Biochemist: How does a small protein grip a surface where aromatic rings lie among charged and polar groups, which cost energy to take out of water? That is the problem posed by this L,D-TPase catalytic domain-containing protein.

The target sequence is: MPQRRIVIHPSRRLLELYEGNQRIRHYPIAVGKSLTPTPPGSYSIATKTMYPGGVFGSRWMGLSIPHYGIHGTNNPSSIGQAVSKGCIRMHNHHVEELFLLVEIGISVTIL

The starting minibinder is: DNYNDLDEQEAQEMAFSFKNIALQLGLPGSKKSLRALLKKYKIKVSEKMFEKLFKYFDKYMNQ

A model of the two together, with the target as the first chain:
Amino acid sequence: MPQRRIVIHPSRRLLELYEGNQRIRHYPIAVGKSLTPTPPGSYSIATKTMYPGGVFGSRWMGLSIPHYGIHGTNNPSSIGQAVSKGCIRMHNHHVEELFLLVEIGISVTIL
Amino acid sequence: DNYNDLDEQEAQEMAFSFKNIALQLGLPGSKKSLRALLKKYKIKVSEKMFEKLFKYFDKYMNQ
Repeated sequence: MPQRRIVIHPSRRLLELYEGNQRIRHYPIAVGKSLTPTPPGSYSIATKTMYPGGVFGSRWMGLSIPHYGIHGTNNPSSIGQAVSKGCIRMHNHHVEELFLLVEIGISVTIL
Repeated sequence: DNYNDLDEQEAQEMAFSFKNIALQLGLPGSKKSLRALLKKYKIKVSEKMFEKLFKYFDKYMNQ
């Protein structure tokens, strides 16, 4: 059965959601600053939190390593830029959709 | 690649991530817990940065 997985392209500021070989969604993202880029690797969604508030916007999805996550924002002008160490930031309506489409344990590949 | 120079949002992100891990492990929102988590994940910070992280960690553990 096709499994959902996330692929993140930091150089393209792009997050893709796949089901099997089909890209079913794609979203613009903010990524880590050039001095400390989002670390490439294979991870998974480890935690999910609704309404974390503040700088995290409407949703938080933590990765399987500490201090890295995919979350919303209270500063939407930052989307499409490299502005943090490690965390992936999305428009709130995008992360709200993604939050509904993925479960804890799905694969997250950062290229 | 040390974490001594995190800006405010980066510190908030790290503290929020560690709050989630602390809840999963059943750890209290104490300085001892935060030091144990930093050690477990081999993250070295100055005492100044530790106090900043703890400010947010404590806040998030009490939400």

Structural biologist: The binder lays its first helix across the target's strands and loops. The structures and all effects on binding are presumably sensible estimates from a prediction model, and none is measured. Each candidate is compared with the reference, the best design so far.

Biochemist: What does D7E/Q24F do to the binder?

Structural biologist: Predicted affinity is lower. Loop residue D7 forms a salt bridge with target K33, while Q24 in the first helix only grazes target A46 and T47. The candidate has no reliable placement, so neither edit can be singled out.

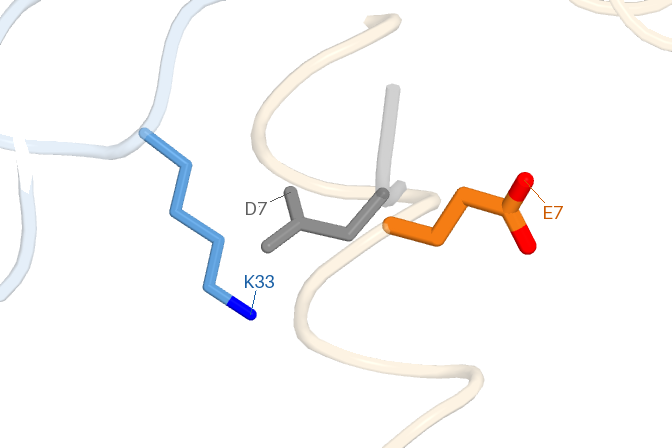
D7E beside target K33, with the old side chain gray, the new one orange and target residues blue. In every panel, a dashed line is a polar contact in that particular model; the description keeps to bonds found in a majority of the models.

Biochemist: And L6M/N20D?

Structural biologist: It is predicted to bind more tightly and becomes the reference. M6 rests on target K85, as leucine does. In the first helix, N20 hardly reaches the target, whereas D20 hydrogen-bonds to its T47 and W60. A carboxylate accepting bonds from a hydroxyl and an indole plausibly explains the gain, though M6 may contribute. Binder Y3 loses its hydrogen bond to target H67.

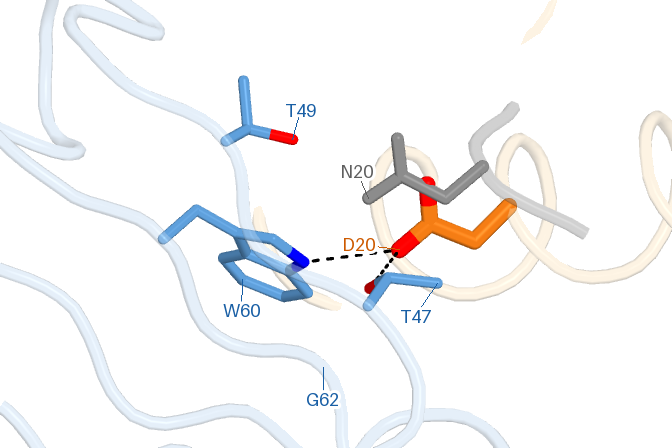
N20D with target T47, T49, W60 and G62.

Biochemist: What about I43L, in a binder loop?

Structural biologist: It is predicted to be tolerated, with no clear change, so the reference stays. Both isomers lie against target H67, although binder M6 loses touch with target K85.

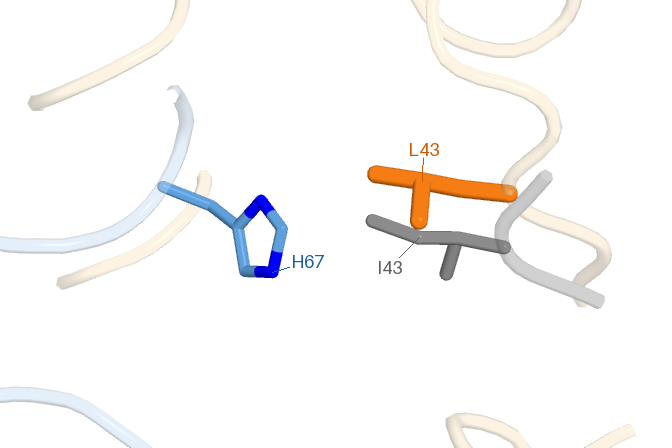
I43L beside target H67.

Biochemist: How does E10Q/D20A/I43R fare?

Structural biologist: It is expected to be a weaker binder, and its position is uncertain. Binder E10 sits against target S84 and K85 and hydrogen-bonds to the K85 backbone. Glutamine removes its charge, alanine cannot make D20's hydrogen bonds, and arginine puts a charge where I43 meets target H67. Any of these could matter.

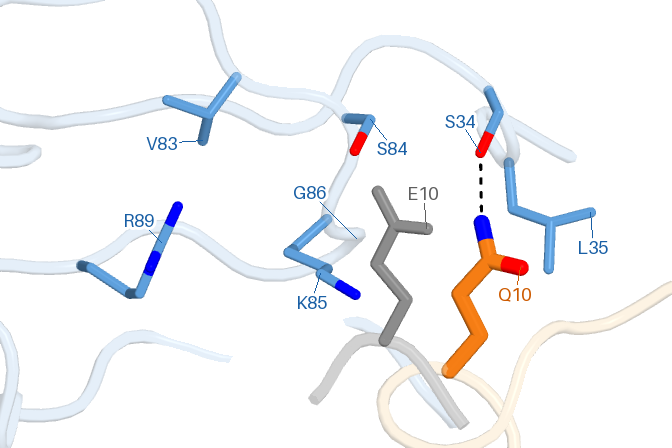
E10Q with nearby target residues, including S84, K85 and R89.

Biochemist: Take Y3F/D5Q/F16L.

Structural biologist: Predicted affinity is far lower, with no dependable binding geometry. Binder Y3 only brushes target H67, but D5 pairs with target K85, and F16 nestles against target P52, F56 and W60. Leucine may cover that ring-rich patch poorly, though the other edits cloud the attribution.

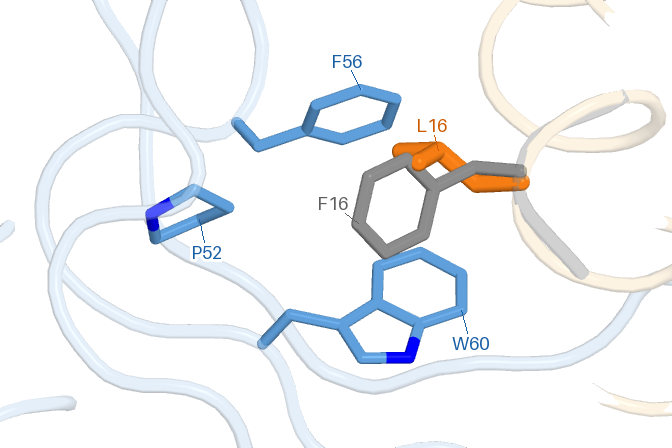
F16L, overlaid on the earlier pose, with target P52, F56 and W60.

Biochemist: What happens with D5L alone?

Structural biologist: Predicted affinity is about the same, and the reference is unchanged. The salt bridge and M6's contact with target K85 both go, while binder D1 picks up target T36. That ion pair seems dispensable, which points toward F16L in the previous candidate without proving it.

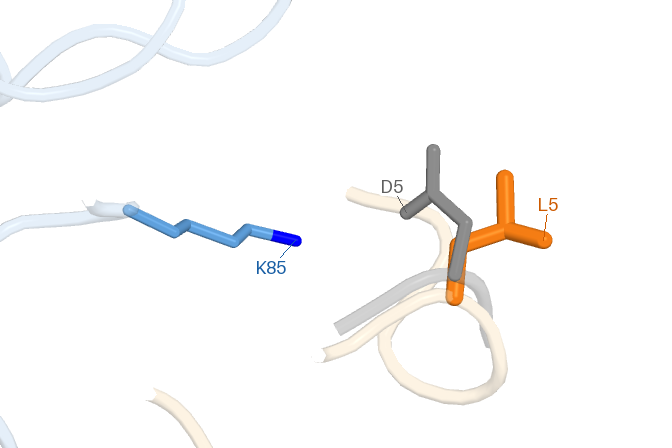
D5L near target K85.

Biochemist: And Q12H/S17N/D20E, all in the first helix?

Structural biologist: The combination is computed to be unfavorable and finds no convincing pose. In the reference, Q12 touches target V55, and S17 tucks against target W60 and H67, hydrogen-bonding to the H67 backbone. Asparagine might crowd that space, or glutamate might overshoot D20's partners.

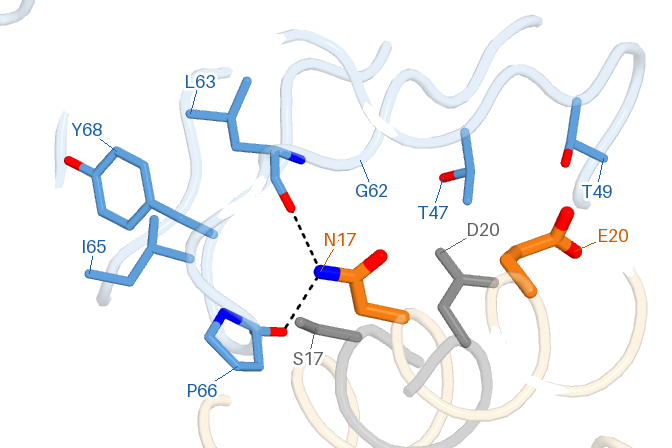
S17N and D20E with target residues including T47, T49, I65 and P66.

Biochemist: What does E13D do?

Structural biologist: It is predicted to be severely damaging. From the first helix, E13 lies against target F56, H71 and C87, hydrogen-bonds to H71 and forms a salt bridge with target R89. With aspartate, no trustworthy complex emerges. The charge is the same, so I infer that a chain one carbon shorter cannot reach those partners.

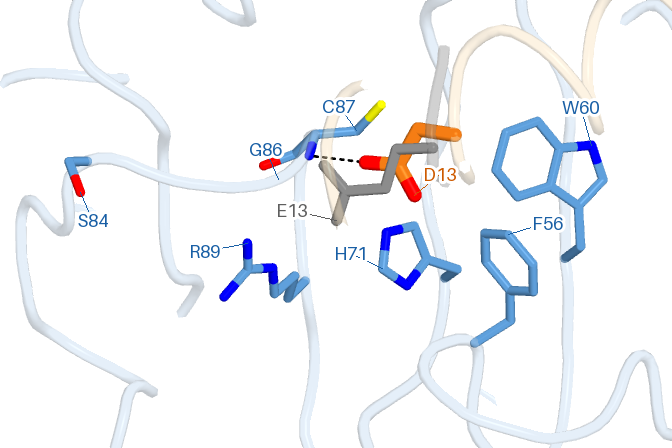
E13D with target residues including F56, H71, C87 and R89.

Biochemist: How about D1L/E13G/I43E?

Structural biologist: This candidate is predicted to bind far more weakly, without a settled position. Binder D1 has no lasting contact to lose, and I43E brings a charge toward target H67. Glycine deletes the whole E13 side chain, the likeliest cause given E13D, though it is not isolated here.

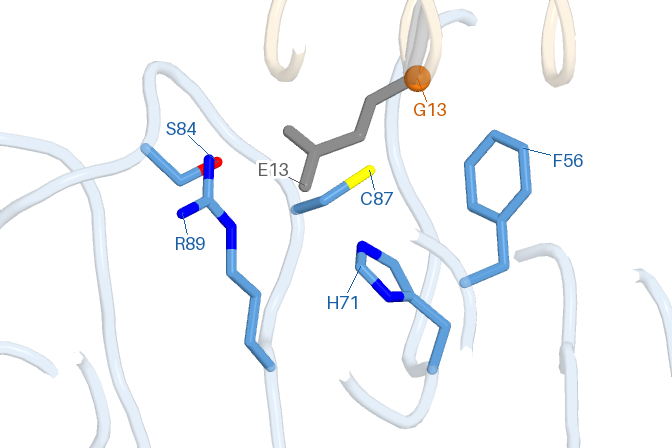
E13G, overlaid on the earlier pose, with target F56, H71, S84, C87 and R89.

Biochemist: And I21F?

Structural biologist: It is computed to be favorable and joins the reference. Isoleucine at this first-helix position touches target P66, while phenylalanine covers I65 as well. The broader ring probably buries more of that nonpolar loop.

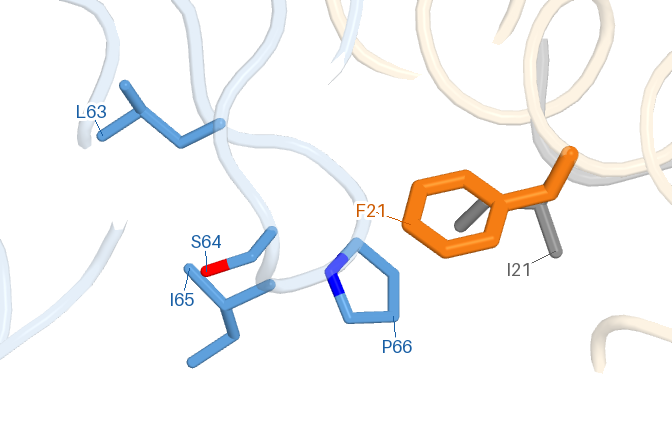
I21F with target L63, S64, I65 and P66.

Biochemist: What comes of D20Y/Y41W?

Structural biologist: Predicted affinity is lower. Y20 leans on target A46 and T47 but gives up the hydrogen bonds to T47 and W60. In the second helix, W41 meets target P66 just as tyrosine does. The lost bonds are the more evident explanation, although tryptophan could share the cost.

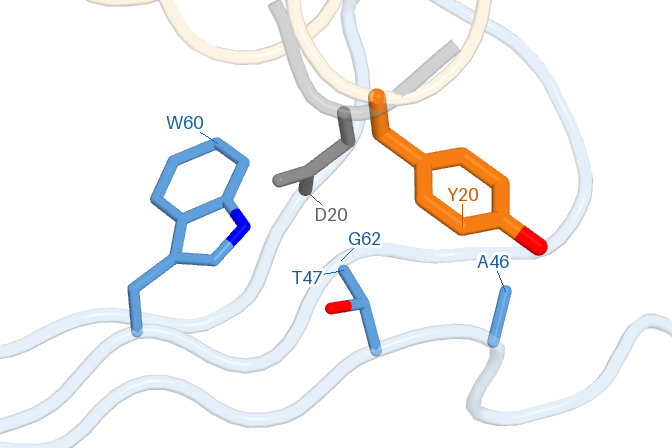
D20Y with target A46, T47, W60 and G62.

Biochemist: Consider S17A/F18P/I43Y.

Structural biologist: That is expected to be a much weaker binder, and it cannot be placed with confidence. Alanine drops the S17 hydroxyl, and tyrosine enlarges a residue now only skimming target H67. Proline removes F18's ring from target P66 and lacks the backbone NH a helix needs, making it my main suspect.

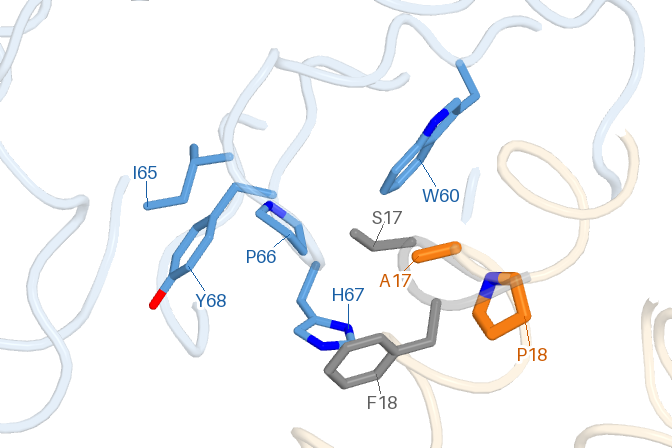
S17A and F18P with target W60, I65, P66, H67 and Y68.

Biochemist: What about F16Y/F18Y?

Structural biologist: The pair is predicted to be advantageous and is carried forward. Y16 keeps the contacts with target P52, F56 and W60, while Y18 extends from target P66 to H67. Binder N2 also gains a backbone hydrogen bond to target K85. Tyrosine seems to preserve the ring packing while adding a polar edge, but the edits' shares cannot be separated.

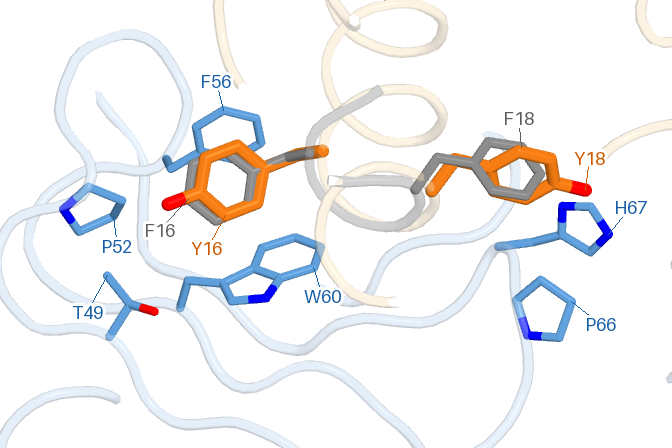
F16Y and F18Y with target T49, P52, F56, W60, P66 and H67.

Biochemist: And S17G/Q24L/M61Y?

Structural biologist: Predicted affinity is higher, making this the reference. G17 loses serine's hydrogen bond and only grazes target W60 and P66. L24 settles on target T47, where glutamine has no steady contact, and binder Y41 gains target I65. Position 61, in the third helix, has no regular target contact either way. New nonpolar packing may account for the gain, and the serine hydroxyl appears unnecessary here.

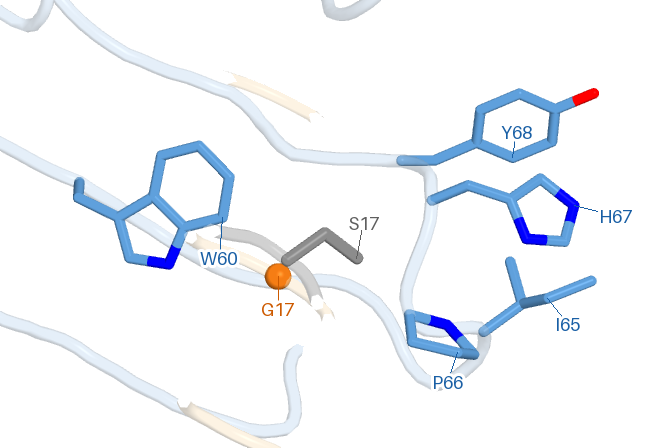
S17G with target W60, I65, P66, H67 and Y68.

Biochemist: How does M6I/Q12D/E13D do?

Structural biologist: It is computed to be strongly unfavorable, with no credible pose. The edits alter side chains resting on target K85 and V55 and shorten the one reaching target H71 and R89. Given its earlier effect alone, E13D could explain the whole loss.

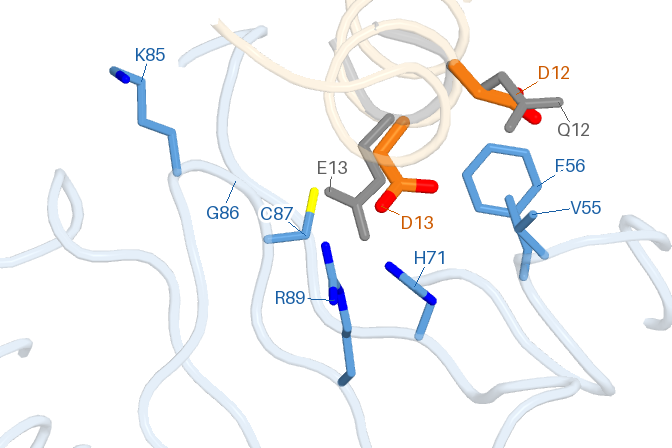
E13D and Q12D, overlaid on the earlier pose, with target residues including V55, H71 and R89.

Biochemist: And E13D/D20H?

Structural biologist: It is predicted to bind far more weakly, again with uncertain placement. Histidine replaces the carboxylate bonded to target T47 and W60, but with E13 shortened too, its own effect is hidden.

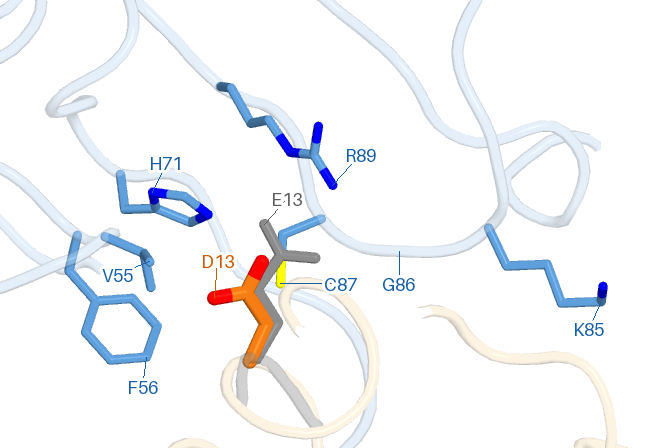
E13D, overlaid on the earlier pose, with target residues including F56, H71, C87 and R89.

Biochemist: Which design comes out best overall?

Structural biologist: The one carrying L6M/F16Y/S17G/F18Y/N20D/I21F/Q24L/M61Y. Its predicted affinity is far higher than at the start, and its interface is modelled with confidence. In that complex, Y18 also hydrogen-bonds to target H67, and F21 reaches target S64.

Its sequence is: DNYNDMDEQEAQEMAYGYKDFALLLGLPGSKKSLRALLKKYKIKVSEKMFEKLFKYFDKYYNQ

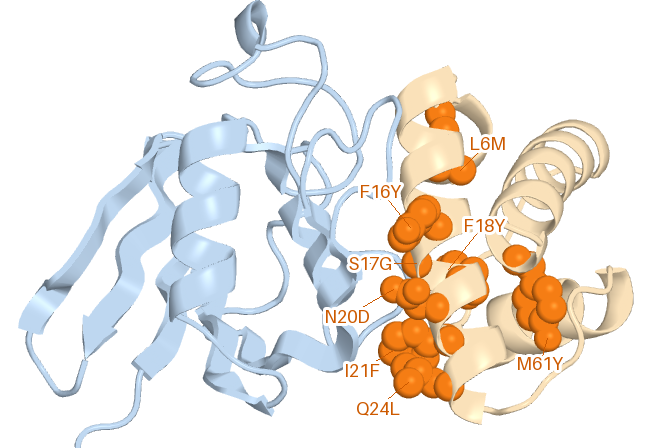
The final complex, with the target pale blue, the binder pale orange and side chains that differ from the start as orange spheres.

Biochemist: So what does this target want from a binder?

Structural biologist: The predictions favor a helix with precisely placed acids among aromatic rings. The clearest preference is glutamate at binder position 13, long enough to reach target H71 and R89. Aspartate at 20 suits target T47 and W60, and the favored designs all keep E10 by the K85 backbone. An aromatic at 16 covers target P52, F56 and W60, while rings at 18 and 21 cover the loop from S64 to H67, the evidence being cleanest for F21. A small residue at 17 and leucine at 24 fit, though neither is isolated.

Binder position 5 can lose its charge, and 43 accepts leucine or isoleucine. Above all, the predictions argue against shortening E13. Less directly, they discourage replacing D20, losing the ring at 16, or putting proline into the binding helix.